Interviewer: What surface does the binder cover on this target, a short chain dehydrogenase from Pseudomonadota?

The target sequence is MNHSFSSKVAIVTGGGSGIGKEVAARLVEAGAKVVISGRDEAKLHQAAADIDPSGAHVRYHAGDIAKPATATALVERATQDFGGVDILINNAGVFRGGFKPKCNGG

The starting nanobody is QVQLQESGGGLVQAGGSLRLSCAASGRTSSIYRMGWFRQAPGTEREFVAAIRWPNGNTYYADSVKGRFTISIDKAKNTVYLQMNSLKPEDTAVYYCAADLGGGEGYQYRYWGQGTQVTVSS

Computed backbone of the complex, before any changes:
Amino acid sequence: MNHSFSSKVAIVTGGGSGIGKEVAARLVEAGAKVVISGRDEAKLHQAAADIDPSGAHVRYHAGDIAKPATATALVERATQDFGGVDILINNAGVFRGGFKPKCNGG
Amino acid sequence: QVQLQESGGGLVQAGGSLRLSCAASGRTSSIYRMGWFRQAPGTEREFVAAIRWPNGNTYYADSVKGRFTISIDKAKNTVYLQMNSLKPEDTAVYYCAADLGGGEGYQYRYWGQGTQVTVSS
Repeated sequence: MNHSFSSKVAIVTGGGSGIGKEVAARLVEAGAKVVISGRDEAKLHQAAADIDPSGAHVRYHAGDIAKPATATALVERATQDFGGVDILINNAGVFRGGFKPKCNGG
Repeated sequence: QVQLQESGGGLVQAGGSLRLSCAASGRTSSIYRMGWFRQAPGTEREFVAAIRWPNGNTYYADSVKGRFTISIDKAKNTVYLQMNSLKPEDTAVYYCAADLGGGEGYQYRYWGQGTQVTVSS
């Protein structure tokens, strides 16, 4: 993979193991910055270290993704450390914060 | 809390070698990995190499693979960077950094003061 996602910032829920970790790894290989989420901080730390030996491309936040405070913290980390959010990969199921619904032609 | 002290920097001719050392003190039992980074004036800090404390696995930036070797002496809590075939482009301040578990979302939280490496042509 090349630089397909250079300058892009992604949030990947469930990124501490399995498919989510693999997705995060591929995004980093493609040039993205990534914030990974999950419930287990130790797993997130290990996954981040596996994906990103430099420590420059991955951040993590442990929390229950069903809670709005977790979604807020993920967006805040991405914005503060990487300048924004371009992509959401919702591997862990429900993501209930960080985006406001747009009013539809109503 | 961990303190890191780099040493071994200096002036060397292109093609030469240097060995950097980074001594860790304090809560060293919590160290998960250590890394070397470098920064030349007017540039962002750049990853050079890292080593995992538990298993010794090593990682290198593409620009230094085959020329630099990272190693550890756990008994001395010291990480080394053997730099061979040095180029003027390797000129920078070299920083040692440590990653401890429970880093609150950050990976490398502890940094040394840096040691200057200057490679003349």

Designer: It covers a helix bearing His45, Ala49 and Asp50, the loop from Asp52 to Gly55, and the strand from Val58 to Tyr60, reaching out to Arg77 and Asp81. Numbering is sequential along each chain, with no antibody scheme. Every structure and binding outcome here is computed rather than measured.

Interviewer: With p.Glu104Tyr in CDR3, would the binder hold on more firmly?

Designer: No, less firmly, the prediction says. Tyr104 keeps the backbone hydrogen bond to target Arg77 and adds side-chain contact there. However, binder Tyr106 leaves target Arg59, and binder Gln107 loses target Ala48 and Asp52, which may outweigh the gain.

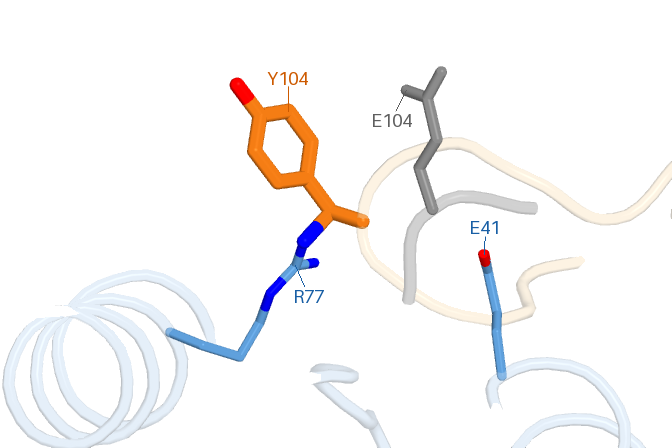
The p.Glu104Tyr site near target Glu41 and Arg77, with the old side chain gray, the new one orange and target residues blue. Here and below, any dashes link polar atoms that lie close in one sampled model; the description keeps to bonds found in a majority of the models.

Interviewer: What happens to binding with p.Arg52Glu in CDR2 plus p.Tyr106Val in CDR3?

Designer: It is predicted to go down. Binder Arg52 forms a salt bridge with target Asp50, whereas glutamate, sharing that residue's charge, finds no lasting partner. The smaller Val106 retains target Arg59 but loses Arg77 and Asp81. Either mutation could be responsible, and new hydrogen bonds elsewhere apparently don't compensate.

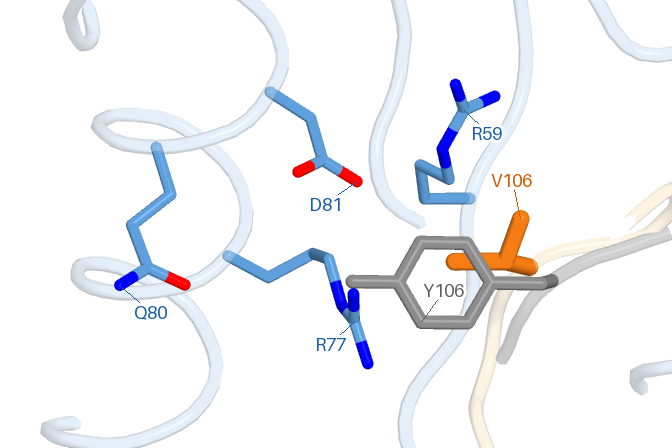
The p.Tyr106Val site with target Arg59, Arg77, Gln80 and Asp81.

Interviewer: What's the verdict on p.Tyr32His in CDR1 with p.Tyr108Phe in CDR3?

Designer: Indifferent: no real predicted change, so the parent stays. His32 still lies against target His45. Without a hydroxyl, Phe108 loses the hydrogen bond to the target's Pro53 backbone; it also leaves Gly55 but still touches Ser54. The binder shifts, its Arg52 trading target Asp50 for His45.

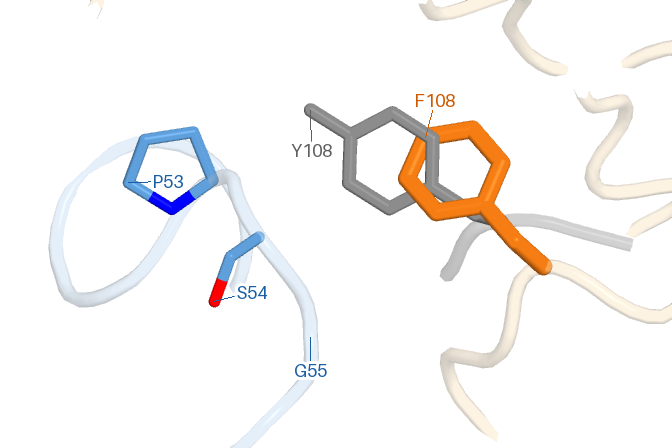
The p.Tyr108Phe site with target Pro53, Ser54 and Gly55.

Interviewer: Does the mutant combining p.Glu104Asp, p.Gly105Phe and p.Tyr108Pro lose affinity?

Designer: Yes, predicted affinity falls sharply, and no reliable placement emerges. In the parent, these CDR3 positions hydrogen-bond to target Arg77, Tyr60 and Pro53 respectively. Replacing a flexible glycine and introducing a rigid proline could reshape the loop, but the effects can't be separated.

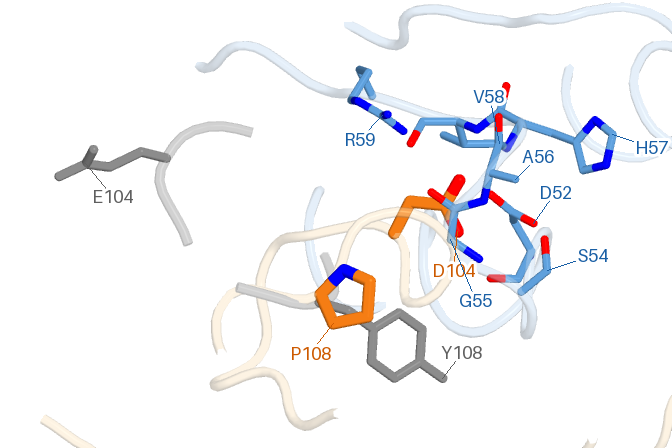
The p.Glu104Asp and p.Tyr108Pro sites, overlaid on the parent's pose, with target Asp52 and Ser54 through Arg59.

Interviewer: Would p.Tyr108Gly alone outcompete the parent?

Designer: No, it is expected to lose badly, with no dependable pose. Glycine removes both the ring lying against target Ser54 and Gly55 and the hydroxyl reaching Pro53. Since phenylalanine is tolerated in the earlier pair, the ring looks like the greater loss.

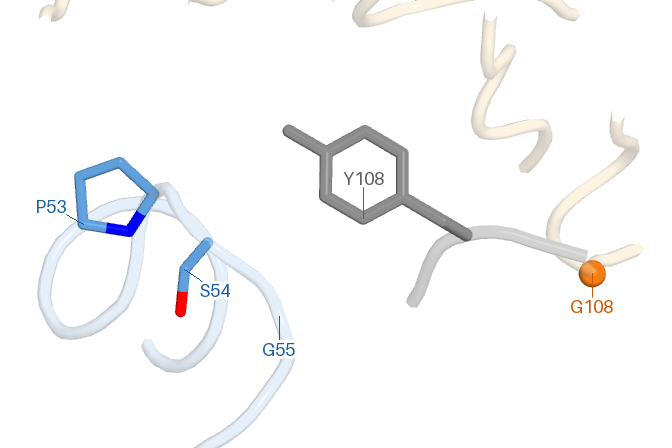
The p.Tyr108Gly site, overlaid on the parent's pose, with target Pro53, Ser54 and Gly55.

Interviewer: Would p.Tyr59Arg in CDR2 give a firmer hold?

Designer: Yes, a firmer one in the model. Binder Arg59 keeps tyrosine's contact with target Pro53 and adds a hydrogen bond to the Asp50 backbone. A long, flexible donor plausibly suits the exposed carbonyls at this helix end, even though binder Gln107 loses its bond to target Asp52. This mutant becomes the parent.

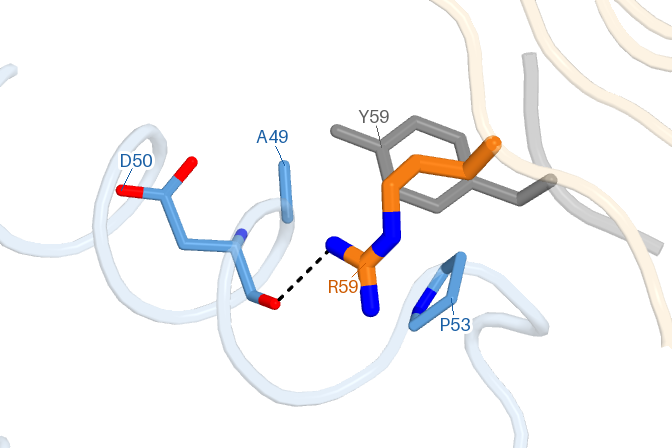
The p.Tyr59Arg site with target Ala49, Asp50 and Pro53.

Interviewer: What does p.Tyr32Phe do to binding?

Designer: Predicted binding stays put. In this parent Tyr32 touches target His45 and Gln46, while phenylalanine touches His45 and Ala49, and binder Gln107 gains a bond to the Ala49 backbone. The hydroxyl seems dispensable, but the mutation isn't kept.

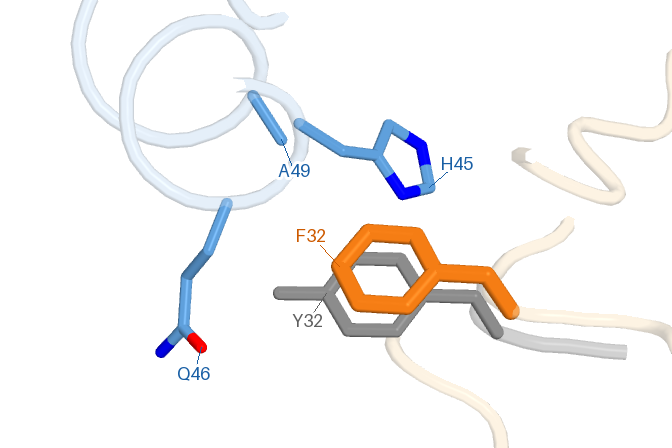
The p.Tyr32Phe site with target His45, Gln46 and Ala49.

Interviewer: What's the call on p.Gly102Ala with p.Gly105Thr, both in CDR3?

Designer: Favorable: stronger predicted binding, and both carry forward. Position 102 goes from grazing target Glu41 and Tyr60 to grazing His45 and Tyr60. Thr105 gives up glycine's backbone bond to target Tyr60 and only brushes Arg59 and Arg77. Binder Glu104 and Tyr106 lose contacts too, so the contacts don't explain the gain.

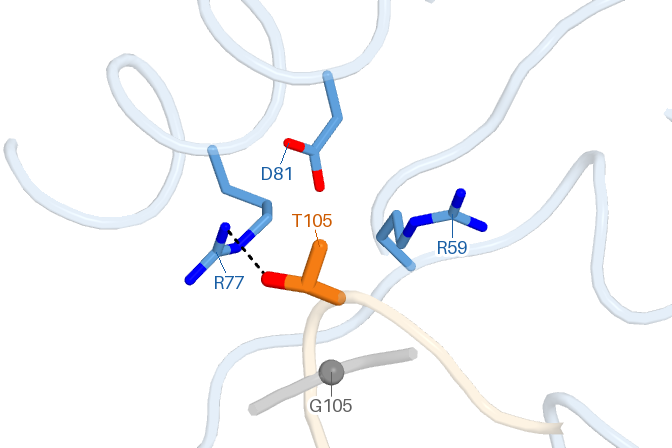
The p.Gly105Thr site, with the old binder overlaid on the new pose, beside target Arg59, Arg77 and Asp81.

Interviewer: Does combining p.Tyr32Phe, p.Thr105Gly and p.Tyr106Ser cost affinity?

Designer: No, it gains predicted affinity and becomes the parent. Phe32 covers target His45, Gln46 and Ala49, where tyrosine reaches only His45, and binder Ala102 settles against His45. The restored Gly105 has no stable contact, nor does position 106 before or after. Closer packing along the helix may help, but p.Tyr32Phe alone is neutral in an earlier parent, so no single mutation earns the credit.

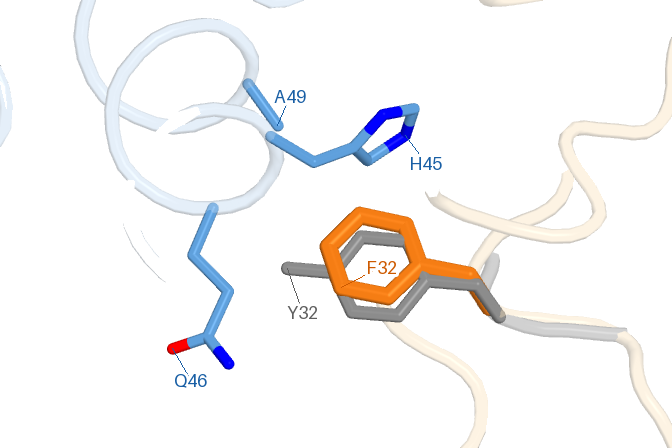
The p.Tyr32Phe site in this combination, with target His45, Gln46 and Ala49.

Interviewer: Would p.Gln107Lys in CDR3 beat the parent?

Designer: No, it would lose, going by the prediction. Gln107 touches target His45 and hydrogen-bonds to the Val58 backbone. Lysine does neither and lies against target Arg59, putting positive charges close together. Binder Ala102 also leaves His45. Lost contacts and repulsion could both contribute.

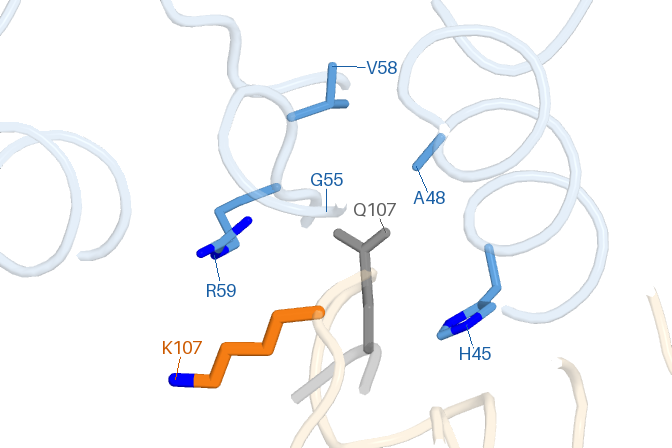
The p.Gln107Lys site with target His45, Ala48, Gly55, Val58 and Arg59.

Interviewer: With p.Phe32Tyr, p.Gly101Ala and p.Tyr108Thr, would the binder grip more firmly?

Designer: No, far less firmly in the model, which leaves its position uncertain. In the parent, Phe32 covers the target helix, Gly101 in CDR3 skims His45, and Tyr108 engages Pro53 and Ser54. Losing that last ring is my suspect, given the glycine result, though this mutant doesn't isolate it.

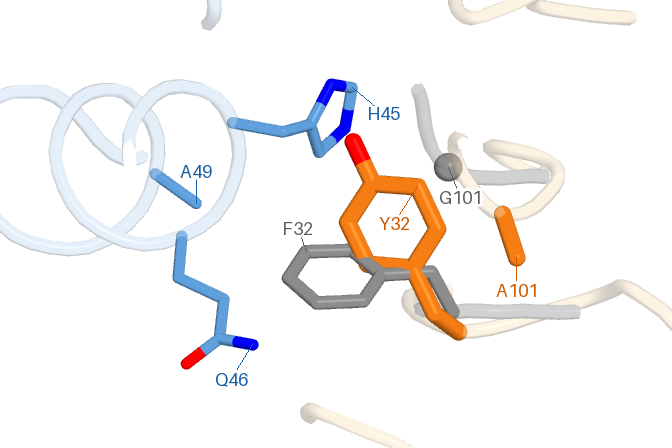
The p.Phe32Tyr and p.Gly101Ala sites, overlaid on the parent's pose, with target His45, Gln46 and Ala49.

Interviewer: What happens to binding with p.Tyr108Gln?

Designer: It is expected to drop steeply, with no convincing complex. Glutamine can donate a hydrogen bond, as tyrosine does to target Pro53, but has no broad ring to rest against Ser54. Polarity alone appears insufficient here.

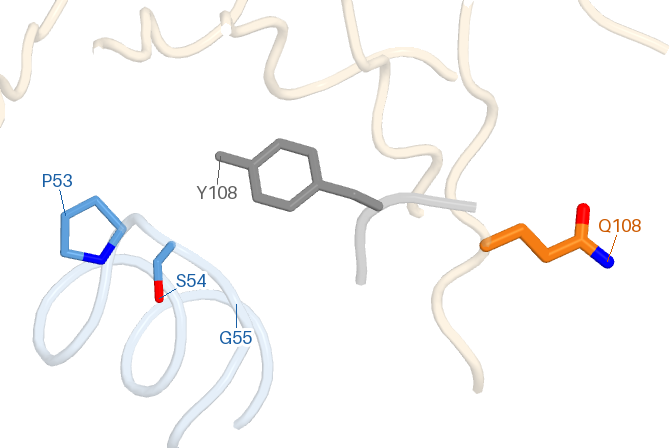
The p.Tyr108Gln site, overlaid on the parent's pose, with target Pro53, Ser54 and Gly55.

Interviewer: What's the verdict on p.Gln107Tyr?

Designer: Unfavorable: weaker predicted binding. Tyrosine lies against target Gly55 and Arg59, abandoning His45 and the Val58 bond. Binder Asp99 and Ala102 also lose packing against His45, despite new hydrogen bonds elsewhere. Since uncharged tyrosine suffers as lysine does, losing glutamine's own contacts is the likelier shared cause.

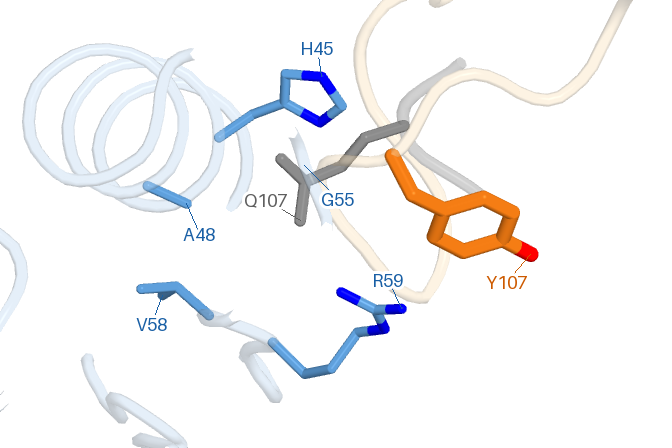
The p.Gln107Tyr site with target His45, Ala48, Gly55, Val58 and Arg59.

Interviewer: Does p.Arg59Gln on the binder lose affinity?

Designer: No, predicted affinity is preserved, and the parent stays. Glutamine keeps the contact with target Pro53 and the bond to the Asp50 backbone, adding another to Ala49, which binder Arg52 now engages too. This suggests that donating to the backbone matters more than positive charge.

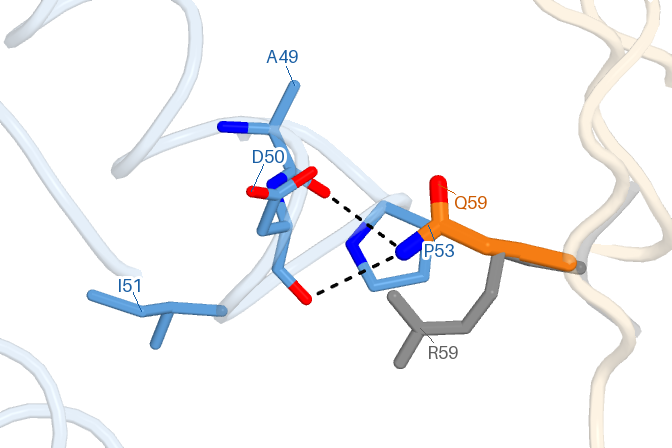
The p.Arg59Gln site with target Ala49, Asp50, Ile51 and Pro53.

Interviewer: Would a mutant with p.Phe32Tyr, p.Arg33Lys and p.Gly101Thr outcompete the parent?

Designer: No, it is predicted to fall far behind, without a trustworthy pose. Arg33 in CDR1 lies against target Ala49 and hydrogen-bonds to the Pro53 backbone. Lysine keeps the charge but is shorter and lacks the flat guanidinium group. Threonine might also crowd target His45. Tyr32 is tolerated in earlier parents, so I suspect those other mutations.

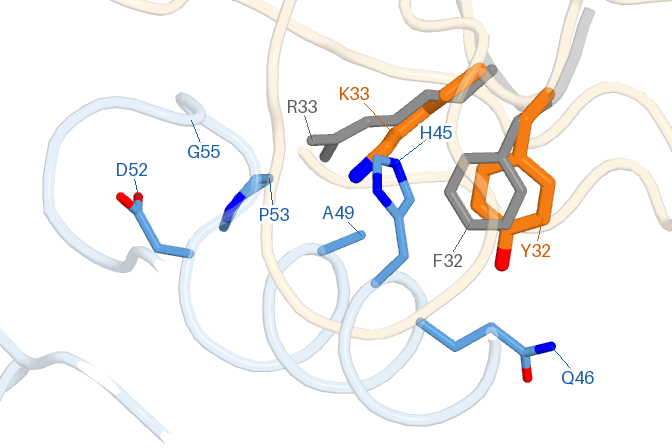
The p.Phe32Tyr and p.Arg33Lys sites, overlaid on the parent's pose, with target His45, Gln46, Ala49, Asp52, Pro53 and Gly55.

Interviewer: Would p.Arg33Ile with p.Asp99Gly tighten the hold?

Designer: No, the modelled hold is much weaker, and the placement is unreliable. Isoleucine's side chain can't replace arginine's hydrogen bond to target Pro53, while glycine removes the CDR3 carboxylate that bonds to target His45. Either loss might be enough.

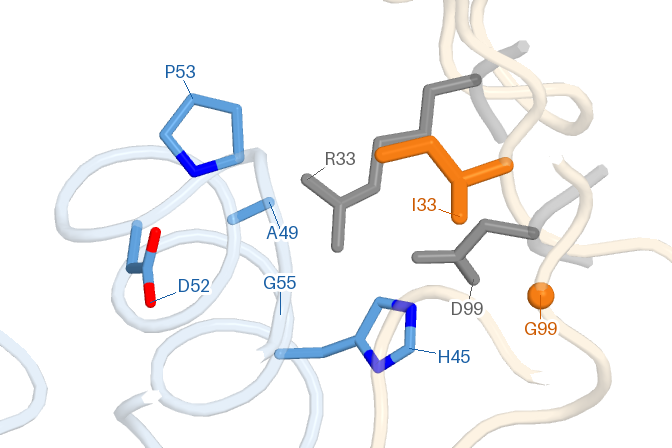
The p.Arg33Ile and p.Asp99Gly sites with target His45, Ala49, Asp52, Pro53 and Gly55.

Interviewer: What becomes of binding with p.Phe32Ser, p.Arg33Asn and p.Tyr108Lys?

Designer: It is predicted to fall heavily, with no clear binding arrangement. The mutant removes the rings facing the target's helix and loop, and shortens the side chain that spans Ala49 and Pro53. The loss at binder position 108 alone might account for it.

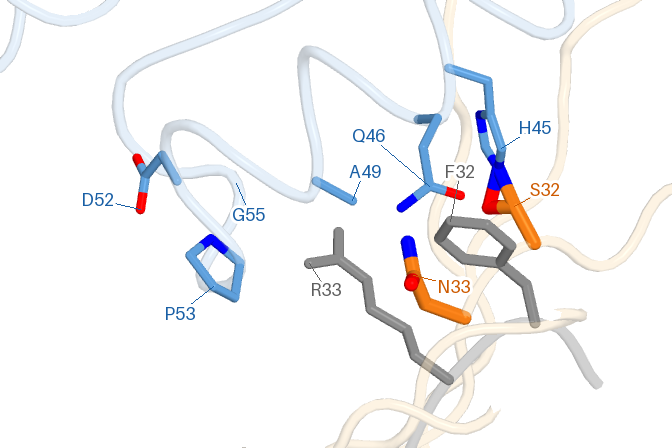
The p.Arg33Asn and p.Phe32Ser sites with target His45, Gln46, Ala49, Asp52, Pro53 and Gly55.

Interviewer: Which design comes out best overall?

Designer: The one carrying p.Tyr32Phe, p.Tyr59Arg, p.Gly102Ala and p.Tyr106Ser, with position 105 back at glycine. It is predicted to bind far better than the start, and its interface is modelled with confidence.

Its sequence is QVQLQESGGGLVQAGGSLRLSCAASGRTSSIFRMGWFRQAPGTEREFVAAIRWPNGNTRYADSVKGRFTISIDKAKNTVYLQMNSLKPEDTAVYYCAADLGAGEGSQYRYWGQGTQVTVSS

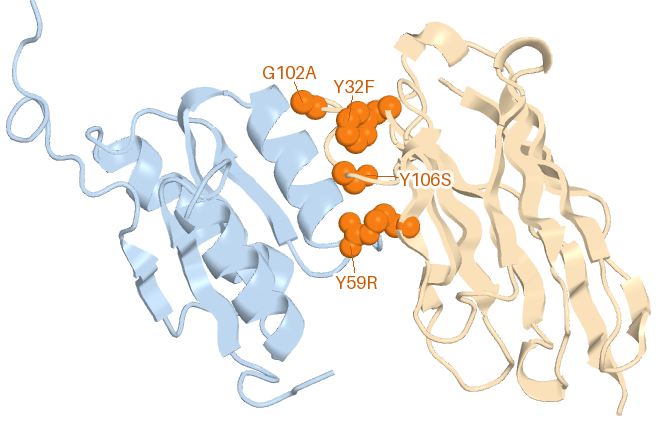
The whole final complex, with the target pale blue, the binder pale orange and side chains that differ from the start as orange spheres.

Interviewer: So what does this target want from a binder?

Designer: Against the target's Pro53 and Ser54, the predictions favor an aromatic ring at binder position 108, beside framework Phe37 and Phe47, which remain unvaried. At the helix end, they favor a flexible hydrogen-bond donor at binder position 59, arginine or glutamine. Around target His45, they favor Gln107, which also bonds to the Val58 backbone, together with a ring at binder position 32 and the small Ala102.

They also support keeping binder Arg33 for the Pro53 backbone, Arg52 for Asp50 and Asp99 for His45, though those change only alongside other mutations. Contacts with target Arg77 and Asp81 look dispensable. The changes to avoid, by these predictions, are lysine or tyrosine at binder position 107 and, above all, removing the ring at 108.